Student: How can a nanobody grip a site where small hydrophobic patches lie among charged, mostly basic side chains that prefer to stay in water?

The target is an EVE domain-containing protein: MAYWLMKSEPEAYSWEQLVKDGSTEWDGVRNNAARLHLKAMVPGDQALFYHSGDARAVVGIMEISRGPQADGADGQWVSVQVKPVAPLAKPVTLKEMKAEPRLAEMQMIRQSRLSVSPVTDAEWAVLTGLAKG

The starting nanobody is: QVQLQESGGGLVQPGGSLRLSCAASGFTLSNFITYWVRQAPEKGLEWVSTIRYDSSNKYYKDSVKGRFTVSRDNAKNTLYLQMNSLKPEDAAQYYCAALDIYSDPPTEYRGQGTQVTVSS

This is the structural model for those sequences.
């Protein structure tokens, strides 16, 4: 099992909308590094749902329900399917994440423009621990 | 020179078996996330199976689970896909690929593919 962080602007597609829908195609990713991260995903992997924009917080845990497939006609881009697992008990803000030394090397923090990034087992444990308060 | 070369495709009857091979040269396959994808005519690329760094981390698309087995022989630097109980829906060009998502920039290699045809 691997862990990920995936960003969405809540005005475009929120955690609450994902819960209402039951699942969604995580499509429209057009960054090359993020594309390769999507290609590495398998069903059963888990991902943090991060609200970007003004919210700037991790708010939920989702699961990859289907592995990568073509997104668009040209064959370069891929998407995966996700479903919600659980909201975090407490959202974890970007400010809290940046204040945590054990997350200093987290790829999302080091590469803030990257919308799909890996999360190590250690980083996942720290972040989900912060979500409990 | 870096290369992935698939082989083992062919024509098989429904219910039959094939074993695909993917030989890597120019890099060490066990240092990469390795996977099989397939593409049927006029369809998009579809993930089939992944094996991660150690052999115990094997993953399958639901429709092939129990019929396909992915494996890797590190001594031969080769990835395999054993396909049993083949169905017409499995007919496609099969590609192997290798990813290192922790390199900067990330690295992906993909082979040219091998054709699997399932017909009576």
């Amino acid at each position: 099992m691997a862990y990920w962080l995936m960003k969405s602007e809540p005005e475009a597609y929120s955690w609450e909308q994902l819960v209402k829908d039951g699942s969604t195609e995580w499509d429209g990713v057009r960054n090359n590094a993020a594309r390769l991260h999507l290609k590495a995903m398998v069903p059963g992997d888990q991902a943090l749902f991060y609200h970007s924009g003004d919210a700037r917080a991790v708010v939920g845990i989702m699961e990859i329900s289907r592995g990568p497939q073509a997104d668009g006609a040209d064959g370069q881009w891929v998407s995966v399917q996700v479903k919600p697992v659980a909201p975090l008990a407490k959202p974890v803000t970007l400010k809290e994440m940046k204040a945590e030394p054990r997350l200093a090397e987290m790829q999302m923090i080091r590469q803030s423009r990257l919308s799909v990034s890996p999360v190590t087992d250690a980083e996942w444990a720290v972040l989900t621990g912060l979500a409990k308060g | 020179q870096v290369q992935l070369q698939e082989s083992g495709g062919g024509l098989v009857q429904p219910g039959g078996s094939l074993r695909l091979s993917c030989a890597a040269s120019g890099f060490t396959l066990s240092n990469f996330i390795t996977y099989w994808v397939r593409q049927a005519p006029e369809k998009g690329l579809e993930w089939v199976s992944t094996i991660r760094y150690d052999s115990s981390n094997k993953y399958y698309k639901d429709s092939v689970k129990g019929r396909f087995t992915v494996s890797r022989d590190n001594a031969k630097n080769t990835l395999y896909l054993q396909m049993n109980s083949l169905k017409p829906e499995d007919a496609a060009q099969y590609y192997c690929a290798a990813l290192d998502i922790y390199s900067d920039p990330p690295t992906e290699y993909r082979g040219q593919g091998t054709q699997v045809t399932v017909s009576s």

Tutor: It must cover those patches while leaving the charges paired or hydrated. All structures and binding effects here are computed estimates, untested by experiment. Numbering is sequential, not an antibody scheme, and residues are the binder's unless marked as the target's.

Student: What does T34N+D54S+S55D+T107V do? Only T107, in CDR3, reaches the target, grazing its L36.

Tutor: It brings a large predicted loss. No reliable pose emerges, so the cause is unclear.

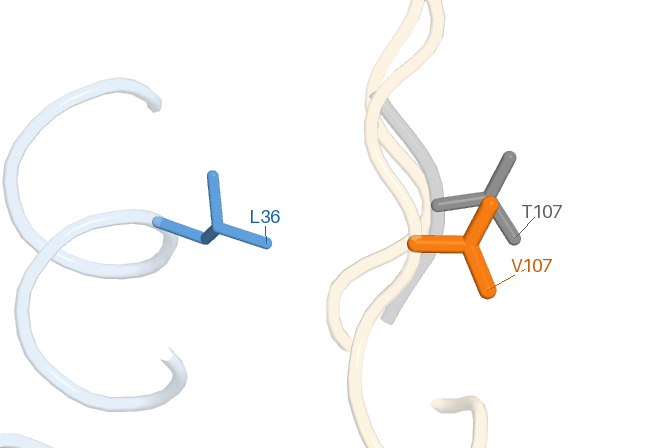
T107V beside target L36, with the old side chain gray, the new one orange and target residues blue. Throughout, dashed lines are the polar contacts of just the one model drawn; some don't hold up in repeat predictions, and the text doesn't count them.

Student: And D100S+D104E? Neither CDR3 aspartate has a steady target contact.

Tutor: This mutant scores level with the start and is set aside. E104, one methylene longer, forms a salt bridge with target R110 and a hydrogen bond to target Q111, without net benefit for the pair.

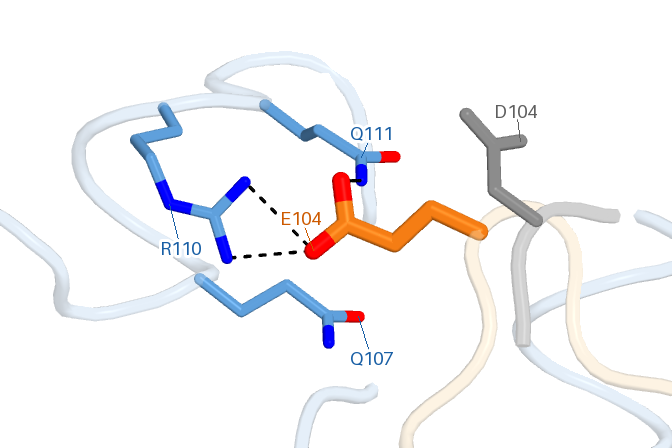
D104E with target Q107, R110 and Q111.

Student: What about N57D+D104E? N57, in CDR2, also lacks a steady partner.

Tutor: Predicted binding is stronger, making this the running best. E104 makes the same bonds and D57 brushes target M1, while E108 loses its salt bridge to target R35. Extra negative charge may suit this basic site, but neither edit is isolated.

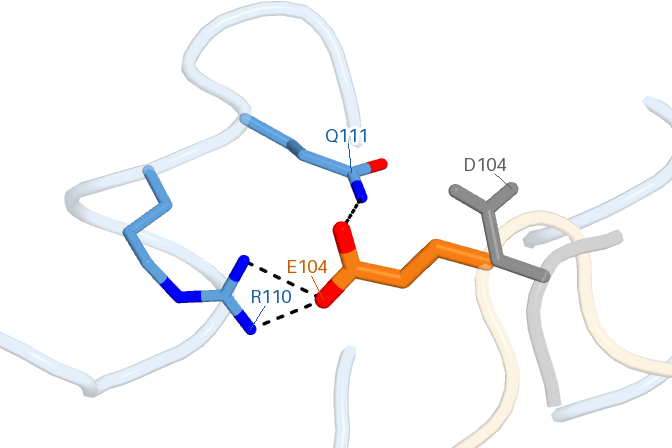
D104E with target R110 and Q111.

Student: Suppose D100S is added alone, where D100 still has no lasting contact?

Tutor: Predicted binding is essentially unchanged, so D100 stays. Serine finds no partner either. Its neutrality hints that N57D matters to the previous gain.

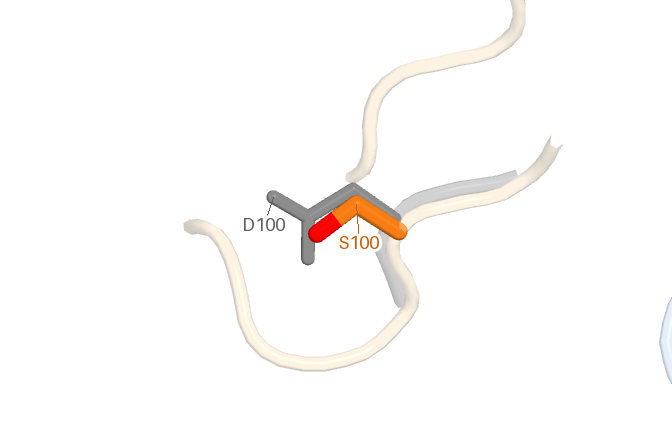
D100S, with no target residue close enough to draw.

Student: How does I33V+D57N+E104D+P106N fare? It reverses both retained edits. I33, in CDR1, grazes target A40, and P106, in CDR3, rests against target A33 and L36.

Tutor: It scores far below the running best, with no dependable pose. Losing the glutamate's reach or the proline's packing could each contribute.

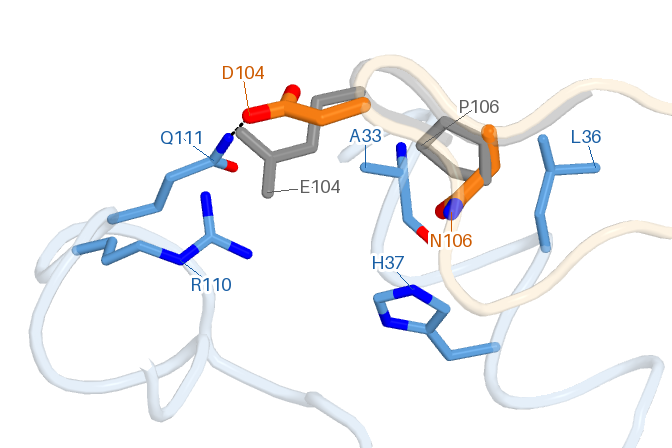
P106N+E104D with target A33, L36, H37, R110 and Q111.

Student: And P106F alone, on that patch of target A33 and L36?

Tutor: It is predicted to bind far more weakly, and its placement is uncertain. Hydrophobicity seems insufficient: proline's compact ring probably fits the helix surface while restraining the loop.

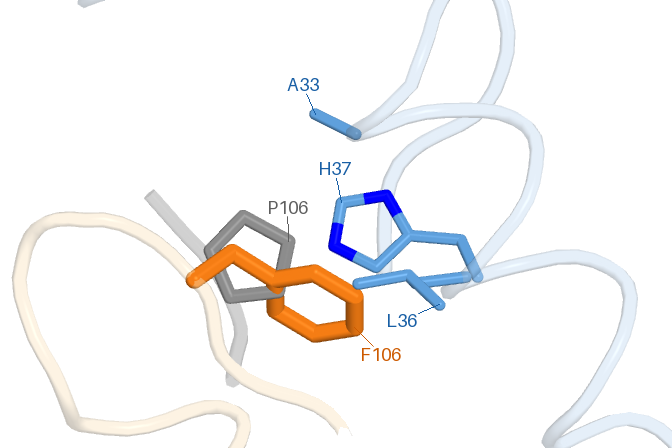
P106F laid onto the earlier pose, with target A33, L36 and H37.

Student: What about Y102S in CDR3? The tyrosine lies against target P118 at the start, but has no steady contact in the running best.

Tutor: That is a predicted gain, and it carries forward. S102 has no steady contact either, but I101 gains packing against target A40 while W47 loses it against target V42. Removing an idle ring may let the loop settle.

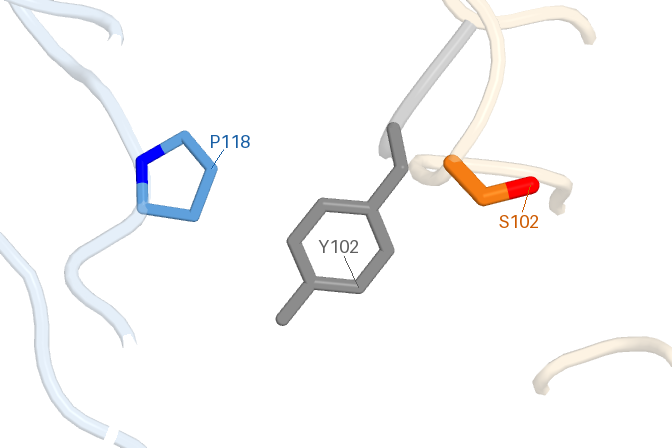
Y102S near target P118.

Student: What happens with L99W+P106N? In CDR3, L99 covers target L36, K39 and A40, and P106 meets target A33 and L36.

Tutor: The mutant underperforms badly in silico and has no convincing pose. Tryptophan may crowd the helix, or asparagine may be too polar and flexible.

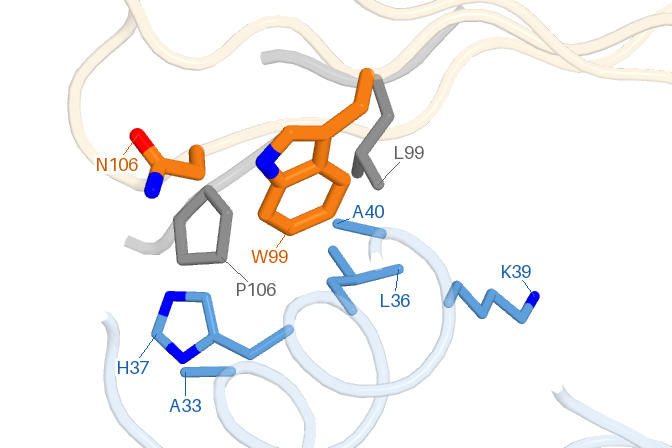
L99W+P106N laid onto the earlier pose, with target A33, L36, H37, K39 and A40.

Student: And L99Y+I101V+P106M+T107L? I101 nestles against target W4, H37 and A40, and the other three all touch target L36.

Tutor: Predicted binding is much weaker, with no trustworthy placement. The replacements are largely hydrophobic, which suggests that shape matters, though no single edit can be blamed.

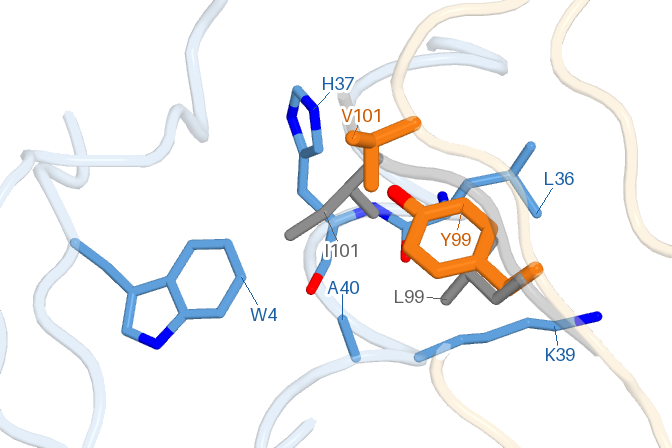
L99Y+I101V laid onto the earlier pose, with target W4, L36, H37, K39 and A40.

Student: How about T50N+I101T? T50, in CDR2, leans on target V42, and I101 on target W4, H37 and A40.

Tutor: It is a large predicted loss, leaving the pose unresolved. Both edits add polarity against mostly nonpolar surfaces, plausibly making burial costly.

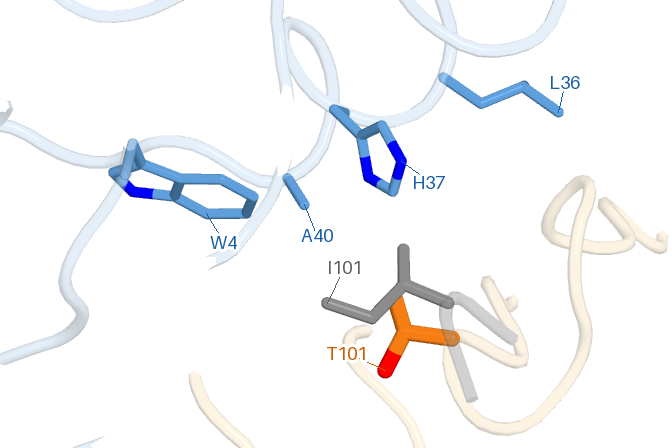
I101T with target W4, L36, H37 and A40.

Student: What does T107V do alone, given that T107 only skims target L36?

Tutor: It scores far below the running best, without a reliable pose. Swapping a hydroxyl for a methyl hardly changes size, and that slight contact doesn't explain the result.

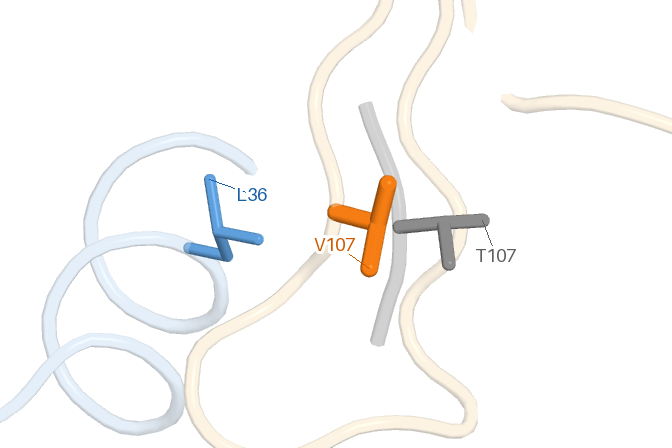
T107V laid onto the earlier pose, beside target L36.

Student: And R52T+Y59L in CDR2? Both old residues press on target V42. R52 pairs with target D45 and hydrogen-bonds to target A40's backbone, while Y59 bonds to target M1's backbone.

Tutor: This mutant is predicted to bind much more weakly. No clear pose remains, but threonine probably cannot reach arginine's partners, and leucine's side chain cannot hydrogen-bond.

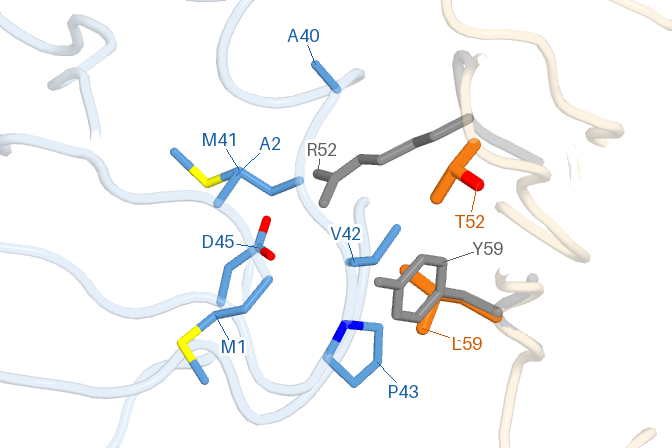
R52T+Y59L laid onto the earlier pose, with target M1, A2, A40, M41, V42, P43 and D45.

Student: What of T34N+Y35Q+D54S+T107V? Y35, in CDR1, brushes target K39, T107 brushes target L36, and the others have no steady contact.

Tutor: It outperforms the running best in silico, and all four edits carry forward. Q35 hydrogen-bonds to target K39's backbone, N34 and S54 find no partners, and V107 still grazes target L36. P106 gains packing against target H37, while L99 loses it against target L36. Glutamine's flexible amide is a plausible contributor, though not isolated. The cost of T107V apparently depends on its context.

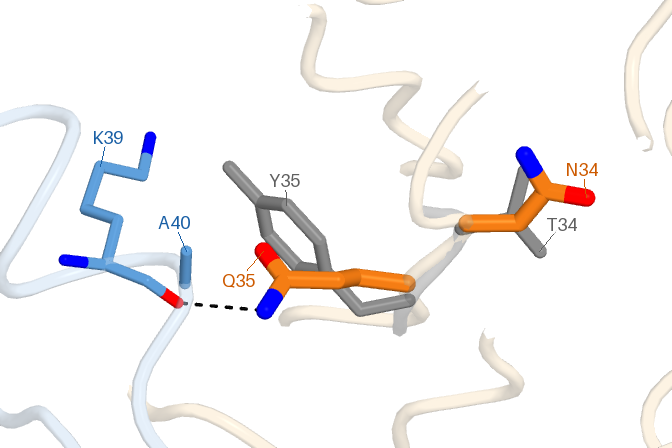
Y35Q+T34N with target K39 and A40.

Student: How does R52W+P106Y do? R52 engages target A40, V42 and D45, and P106 now touches target A33, L36 and H37.

Tutor: Predicted binding is far weaker, with no settled pose. Tryptophan cannot form the salt bridge, and either large ring may be hard to accommodate.

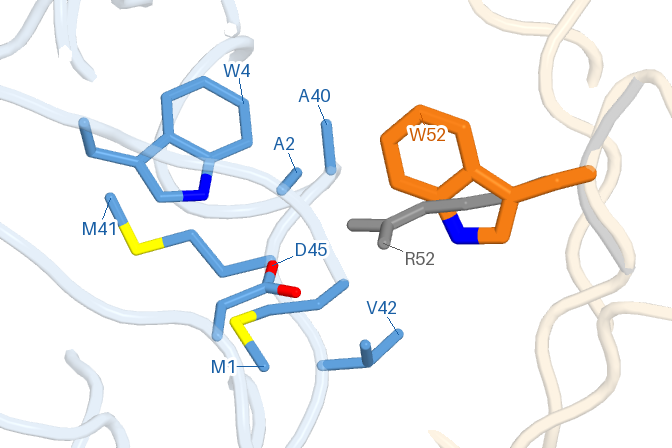
R52W laid onto the earlier pose, with target residues including A40, V42 and D45.

Student: And Y59K, where tyrosine bonds to target M1's backbone and lies against target V42?

Tutor: It brings a large predicted loss. K59 keeps the packing but loses the hydrogen bond, and E104 switches from packing against target Q107 to hydrogen-bonding with it. The missing bond or the added positive charge may be responsible.

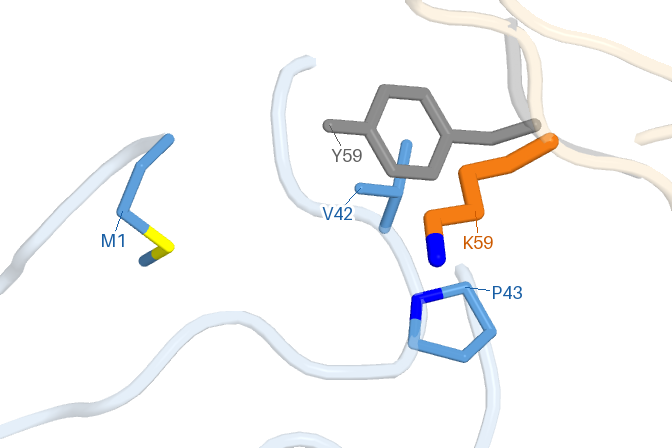
Y59K with target M1, V42 and P43.

Student: Which design is best overall?

Tutor: The one carrying T34N+Y35Q+D54S+N57D+Y102S+D104E+T107V, which has a confidently modeled interface and is predicted to bind far more tightly than the start.

Its sequence is: QVQLQESGGGLVQPGGSLRLSCAASGFTLSNFINQWVRQAPEKGLEWVSTIRYSSSDKYYKDSVKGRFTVSRDNAKNTLYLQMNSLKPEDAAQYYCAALDISSEPPVEYRGQGTQVTVSS

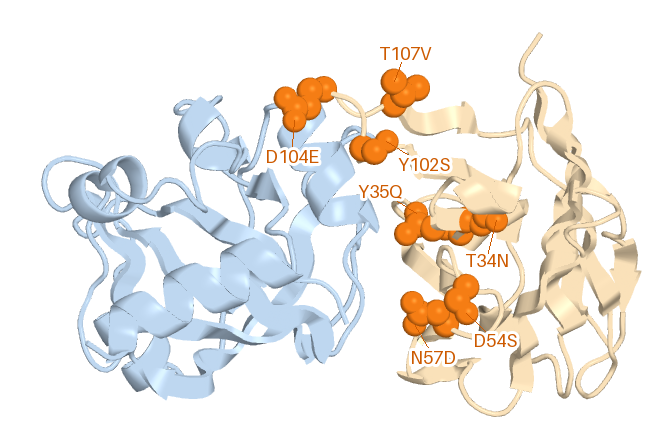
The final complex, with the target pale blue, the binder pale orange and side chains that differ from the start as orange spheres.

Student: So what does this target want from a binder?

Tutor: The predictions favor compact nonpolar side chains, L99, I101 and P106, along the target helix spanning A33 to A40. T50, R52 and Y59 surround target V42. In the unedited framework, W47 covers target P43, G67 and P68, and L45 bonds backbone to backbone with target A70.

Around that packing, they favor polar groups with reach: R52 for target D45, E104 for target R110 and Q111, E108 for target R35 and K39, and hydrogen-bond donors Q35 and Y59 for the target backbone. A small serine suits position 102.

They disfavor phenylalanine at 106 and lysine at 59. Judging only from combined edits, it also seems best to avoid other replacements of P106, aromatics at 99, smaller residues at 101 and the loss of R52.